# Fitting a nanobody to a strand and helix of HypA

A glutamate on a strand of HypA, a bacterial nickel chaperone, lay at the heart of this site, within reach of both CDR1 and CDR3 of the starting nanobody. CDR3 ran along that strand and leaned against a neighbouring helix, while CDR2 met another part of the surface. All structures and binding changes here were computed from predicted interfaces, not measured.

HypA: MHEVSLIEGIVDLVAAEARKQAFSQVRVIRLRLGALGHAEPEALRFCFDAVTNGTIADGARLEIEMVPGRGWCFGCESTALLDERFAACPHCGKAPLQILAGDELQLAELEVD

Starting nanobody: DVQLVESGGGLVQPGGSLRLSCAASGDISSINSMGWYRQAPGKQRELVATILSSGSIDYADSVKGRFTISRDNAKNTVYLQMNSLRPEDTAVYYCNAAVRRRDYITVDYWGQGTLVTVSS

Numbering is sequential along each chain, with no antibody scheme. Every change was made in the nanobody, on the working design, meaning the best so far.

## CDR3 against the helix

In R101E+I105F+T106Y, Arg101 had touched HypA's Leu13, Ile105 its Leu6, Gly9 and Ile10, and Thr106 its Glu104 and strand backbone. The mutant was predicted to weaken binding greatly. No reliable pose emerged, though the two new rings may have crowded the site.

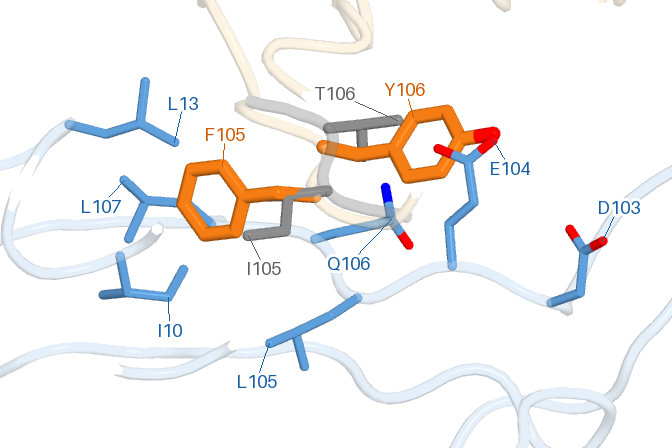
T106Y and I105F near HypA's Ile10 and Glu104, laid onto the earlier pose, with old side chains gray, new ones orange and target residues blue. Only one of the repeated predictions is pictured each time, with dashes for its possible hydrogen bonds; the text counts only contacts that most of the models share.

I105H changed only the residue nestled against HypA's Leu6, Gly9 and Ile10. By the model, it was far less likely to bind. The complex could not be placed confidently, and a polar ring probably suited this greasy patch poorly.

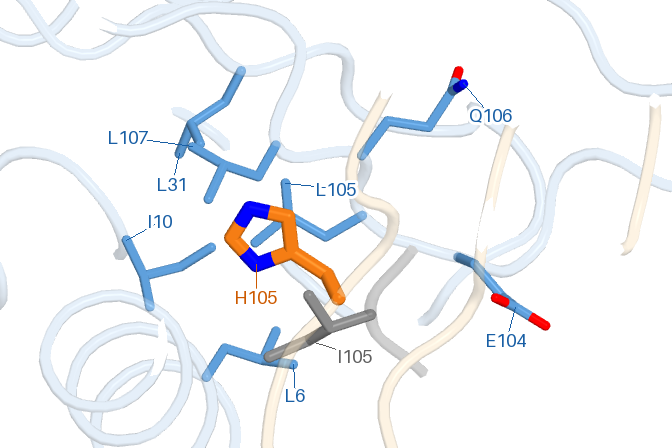
I105H near HypA's Leu6 and Ile10, laid onto the earlier pose.

## The flanking loops and the strand

N32Y replaced the CDR1 asparagine that hydrogen-bonded to HypA's Glu104. A large drop in affinity was expected. The pose became uncertain, perhaps because tyrosine was too bulky here.

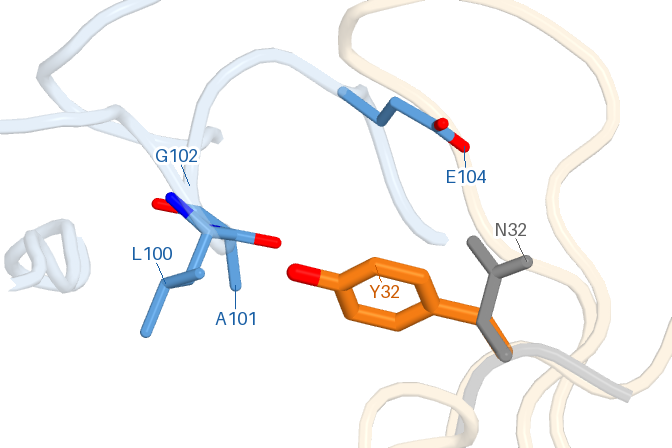
N32Y near HypA's Glu104, overlaid on the earlier pose.

L52V+A98R+V107L altered residues resting on HypA's Leu100, grazing its Gln106 and lying against its Leu107, respectively. Binding was predicted to weaken sharply. With no trustworthy pose, the cause stayed unclear.

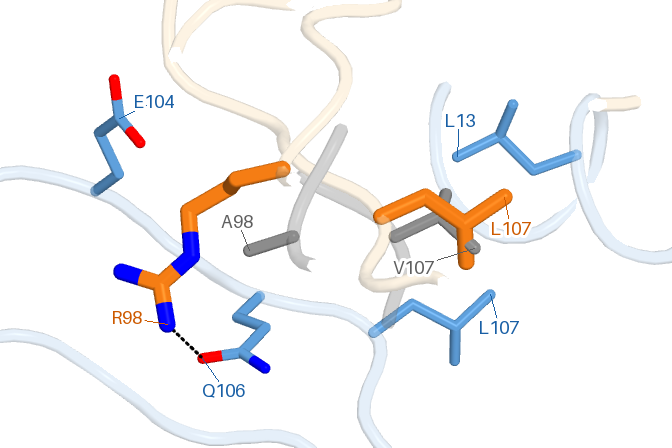
V107L and A98R near HypA's Gln106 and Leu107.

N32K+S54K+D58I replaced Asn32, the partner of HypA's Glu104; Ser54, which had no steady contact; and Asp58, salt-bridged to HypA's Arg70. The model rated it much less likely to bind. It found no convincing pose, and losing an acid while adding lysines may have been unwelcome near that arginine.

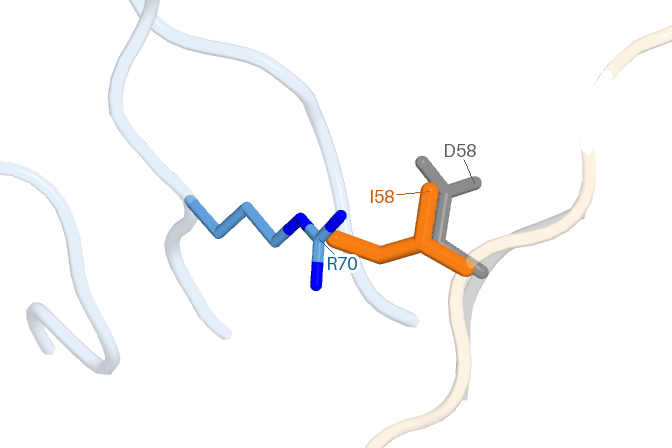
D58I beside HypA's Arg70, overlaid on the earlier pose.

In S56F+A98D+D103E, Ser56 had hydrogen-bonded to HypA's Thr79, while Ala98 and Asp103 only brushed its Gln106 and Leu6. This mutant was predicted to strengthen binding and became the working design. Phe56 settled on the target's Trp72 and Leu100, Asp98 hydrogen-bonded to its Gln106 despite the like charge of Glu104 nearby, and Glu103 remained peripheral. Covering nonpolar surface plausibly helped, though no change was tested alone.

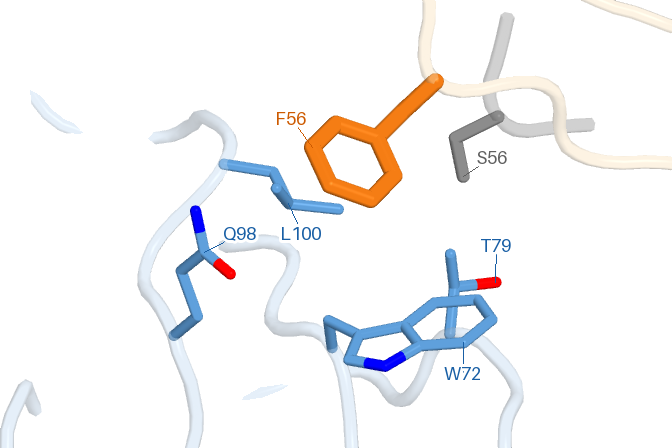
S56F among HypA's Trp72, Thr79 and Leu100.

D58L+I105L+V107T changed Asp58, now without a steady contact, Ile105 on the target helix, and Val107 against HypA's Leu107. It was expected to reduce affinity severely. No dependable pose was available to show why.

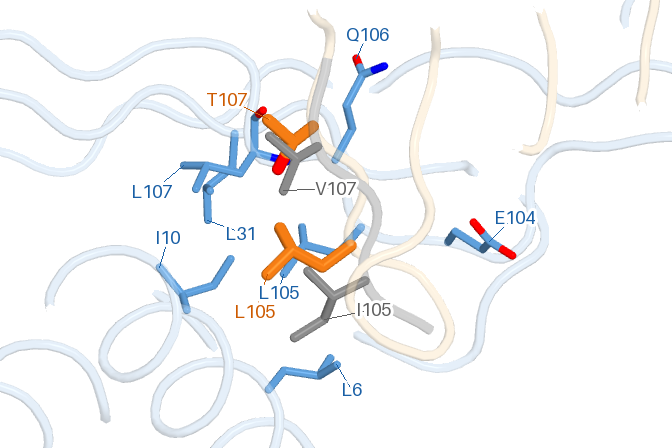
I105L and V107T near HypA's Ile10 and Leu107, laid onto the earlier pose.

## CDR3 along the strand

D108E lengthened an acid that lay against HypA's Gln106 and made a backbone hydrogen bond with its Leu107. Binding was predicted to strengthen greatly, and the change was kept. Glu108 retained both contacts and added a salt bridge to the target's Arg32. The extra carbon may have let it reach the arginine comfortably.

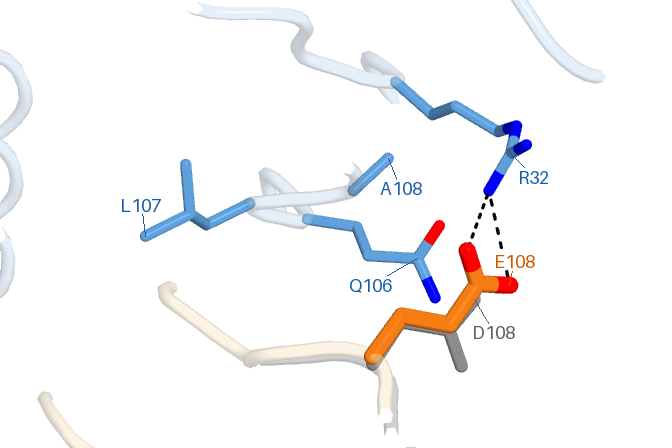
D108E with HypA's Arg32, Gln106 and Leu107.

In R102L+Y104P+T106V, Arg102 had touched HypA's Leu13, Tyr104 its His2 and Thr106 its Glu104, with the latter two also bonding to the strand backbone. The mutant was far less likely to bind, by the model. The new residues found contacts and kept those backbone bonds, but Ile105 left the target's Ile10, and Glu108 lost its backbone bond to Leu107. The loop seemed to sit less snugly.

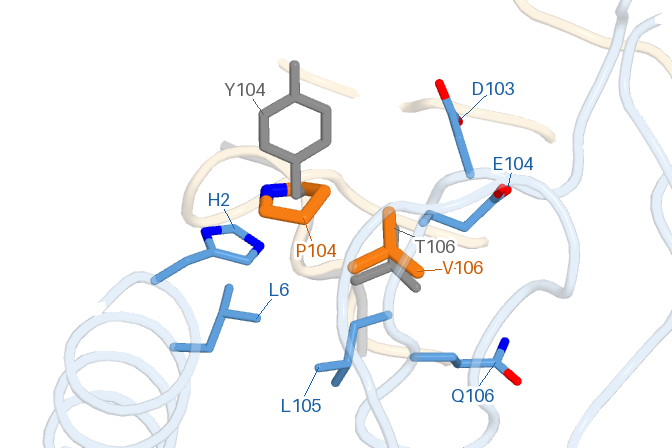
T106V and Y104P near HypA's His2, Leu6 and Glu104.

T50I+I105L+E108P replaced Thr50, hydrogen-bonded to HypA's Arg70; Ile105, on the helix; and Glu108, which met the target's Arg32, Gln106 and Leu107. It was expected to enhance affinity, and all three changes were carried forward.

Leu105 touched HypA's Gly9, Ile10, Leu13 and Leu105 and made a backbone hydrogen bond to its Glu104. Pro108 lay on the target's Gln106 and Ala108, giving up the salt bridge and backbone bond, and Ile50 only grazed Arg70. Nanobody Asn32 lost its bond to Glu104, while Asp98 no longer crowded that charge. Better packing or a stiffer loop may have outweighed the lost bonds.

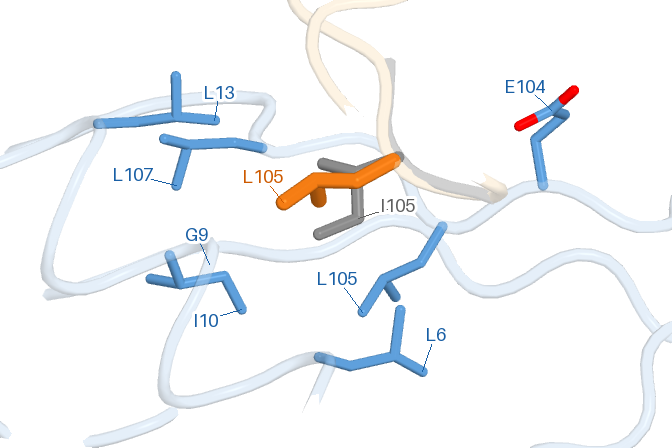
I105L among HypA's Gly9, Ile10, Leu13 and Leu105.

## Charged edges and the helix patch

I50V+D58N+R102G changed Ile50, which skimmed HypA's Arg70, and Asp58 and Arg102, now salt-bridged to its Arg70 and Asp12. The model predicted much weaker binding. Asn58 kept a hydrogen bond to Arg70, but Val50 and Gly102 had no steady partners. Losing both charge pairs was a likely cause.

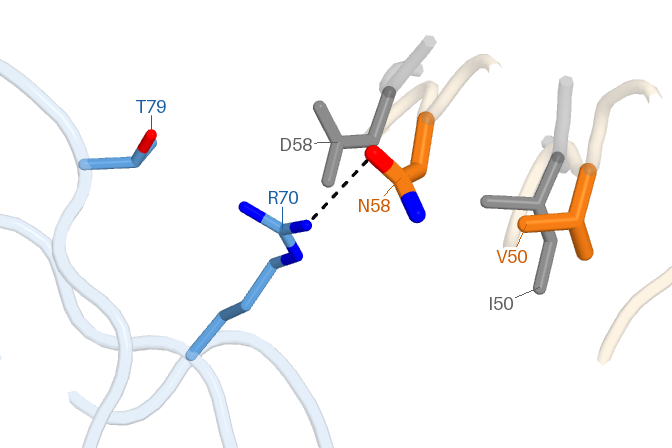
D58N and I50V near HypA's Arg70 and Thr79.

L105I restored the original residue where leucine had spanned the target's helix and strand. Predicted binding was about the same, so leucine stayed. Isoleucine returned to HypA's Leu6, Gly9 and Ile10. Either shape apparently fitted, suggesting that leucine alone did not explain the earlier gain.

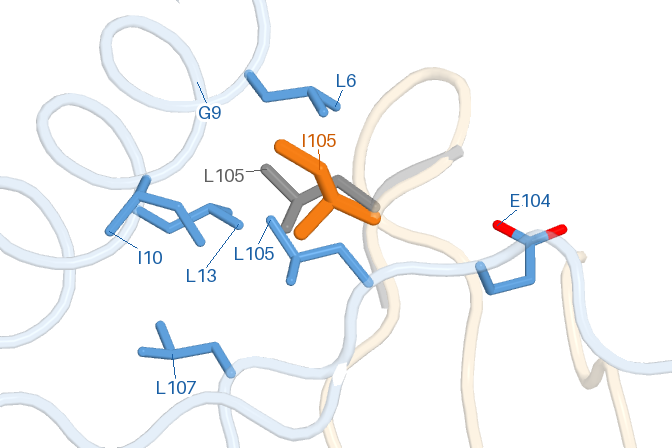
L105I among HypA's Leu6, Gly9 and Ile10.

Y104L removed a ring that touched HypA's His2 and Asp103. Affinity was expected to remain much the same, and the working design stood. Leu104 lost those contacts but kept the backbone bond to the target's Leu105, so the ring appeared dispensable.

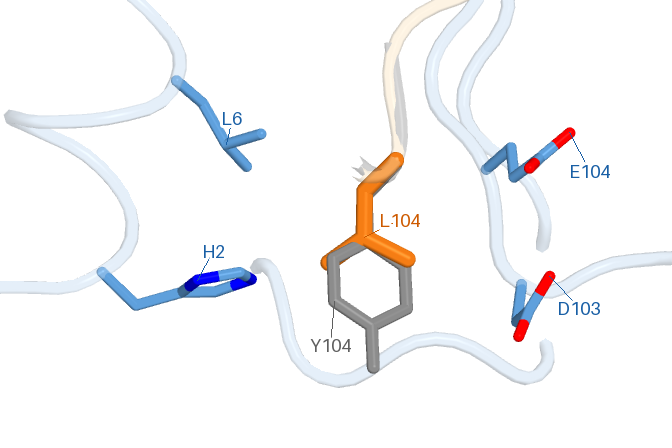
Y104L near HypA's His2 and Asp103.

F56I+Y104L+L105N combined that change with replacements of Phe56, on HypA's Trp72 and Leu100, and Leu105, on the helix patch. It was far less likely to bind, according to the model. No pose was convincing. Since Y104L alone was tolerated, suspicion fell on the lost ring at 56 or the polar amide at 105.

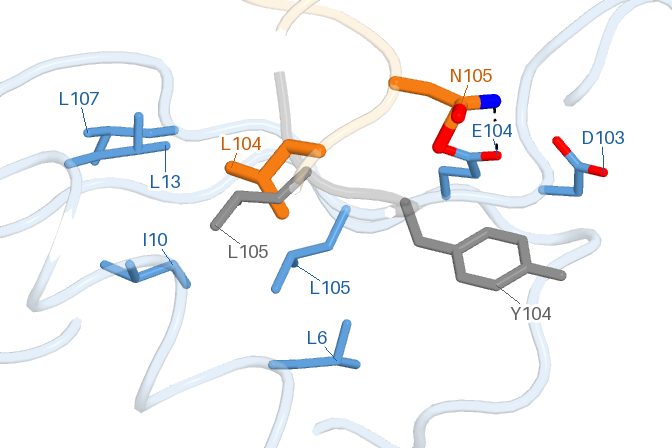
Y104L and L105N near HypA's Leu6, Ile10 and Leu13.

I50L+F56H+L105F altered the residues beside HypA's Arg70, on its Trp72 and Leu100, and against its helix. Binding was predicted to weaken. All three replacements made contact at those sites, but nanobody Arg101 left the target's Leu13, and Tyr104 left its His2 and Asp103. Phe105 may have nudged the loop, or His56 may have been too polar.

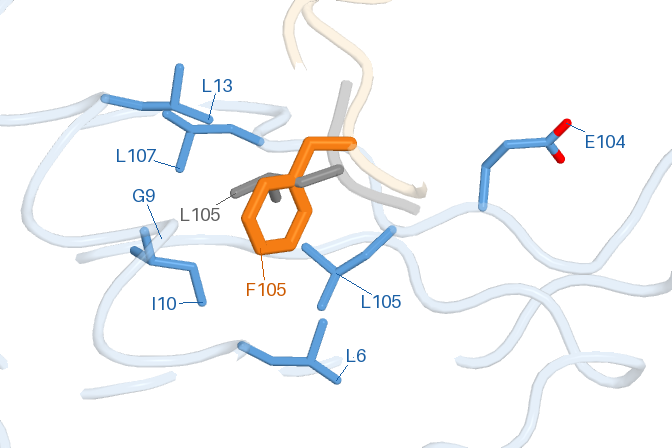
L105F among HypA's Leu6, Ile10 and Leu13.

R102P removed the arginine paired with HypA's Asp12. It was expected to reduce affinity. Pro102 found no steady partner, and although Asn32 regained its bond to the target's Glu104, the lost salt bridge or a constrained backbone probably mattered more.

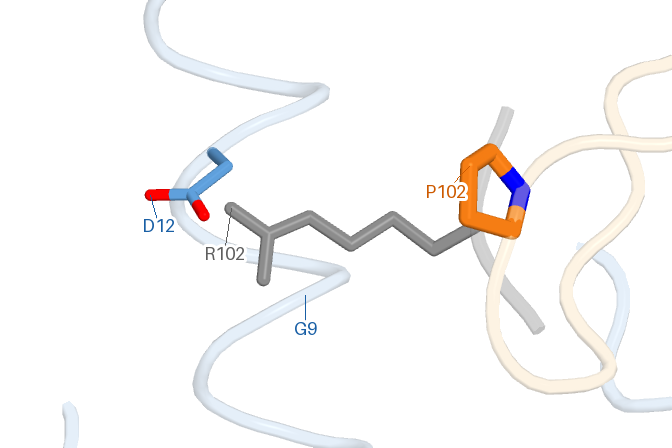
R102P near HypA's Gly9 and Asp12.

## CDR2 and the strand contacts

F56L+D58I+P108L replaced the residues on HypA's Trp72 and Leu100, its Arg70 and Thr79, and its Gln106 and Ala108. The model predicted a steep weakening of binding. With three contact sites disturbed and no reliable pose, the blame could not be assigned.

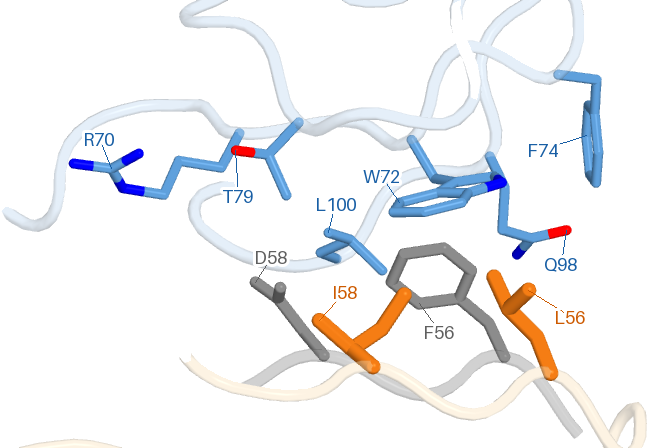
F56L and D58I near HypA's Arg70, Trp72 and Leu100.

In L52Q+D58S+Y104R, Leu52 had rested on HypA's Leu100, Asp58 had paired with its Arg70, and Tyr104 had touched its His2 and Asp103. Expected affinity fell a long way. Gln52 shifted to the target's Ala101, Ser58 offered Arg70 only a hydrogen bond, and Arg104 kept just its backbone bond. A looser CDR2 grip was a plausible explanation.

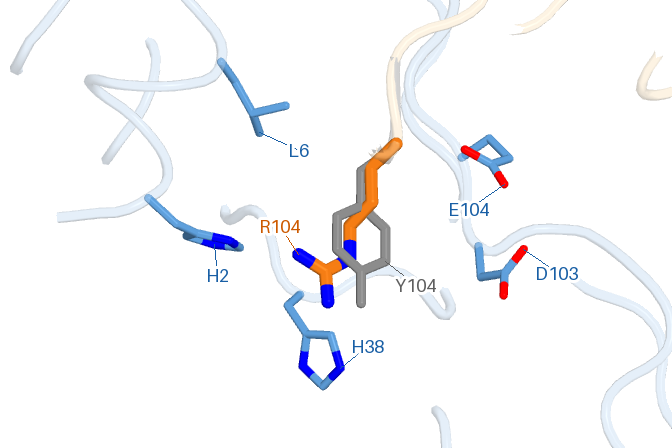
Y104R near HypA's His2, Asp103 and Glu104.

P108D put the original aspartate back where proline lay on HypA's Gln106 and Ala108. By the model, the mutant was much less likely to bind. Yet Asp108 salt-bridged to the target's Arg32, hydrogen-bonded to its Gln106 and restored the backbone bond to its Leu107. These contacts did not explain the loss, but they showed that reaching Arg32 was not enough.

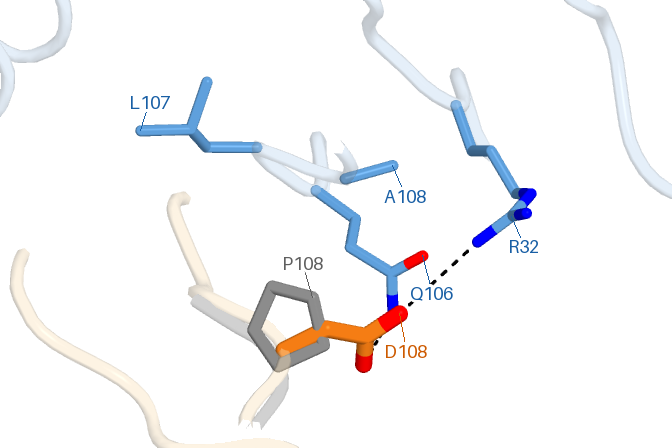
P108D with HypA's Arg32, Gln106 and Ala108.

## What HypA asks of a binder

The best design carried T50I+S56F+A98D+D103E+I105L+D108P. It had a confidently modelled interface and was predicted to bind far more strongly than the start.

Final nanobody: DVQLVESGGGLVQPGGSLRLSCAASGDISSINSMGWYRQAPGKQRELVAIILSSGFIDYADSVKGRFTISRDNAKNTVYLQMNSLRPEDTAVYYCNADVRRREYLTVPYWGQGTLVTVSS

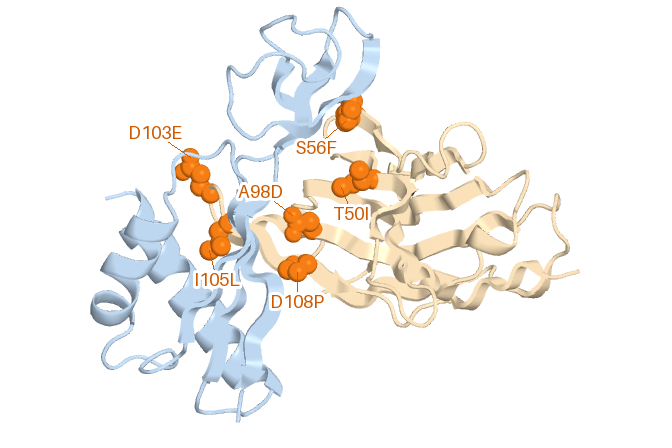
The final complex, with HypA pale blue, the nanobody pale orange and the changed side chains as orange spheres.

The predictions favored a CDR3 whose positions 104 and 106 paired with the backbone of HypA's Leu105 and Leu107, with leucine or isoleucine at 105 against the helix. Position 104 accepted tyrosine or leucine. At 108, glutamate and proline each beat aspartate in the designs where they were compared.

In CDR2, the favored design put Leu52 and Phe56 on the nonpolar patch formed by HypA's Leu100 and Trp72. Its Asp58, Arg100 and Arg102 paired with the target's Arg70, Glu104 and Asp12, although Arg100 was never varied.

The model disfavored histidine at 105, tyrosine at 32 and proline at 102, each tested alone. Every mutant that replaced Asp58 also fared poorly, always alongside other changes, so keeping that acid was the cautious reading.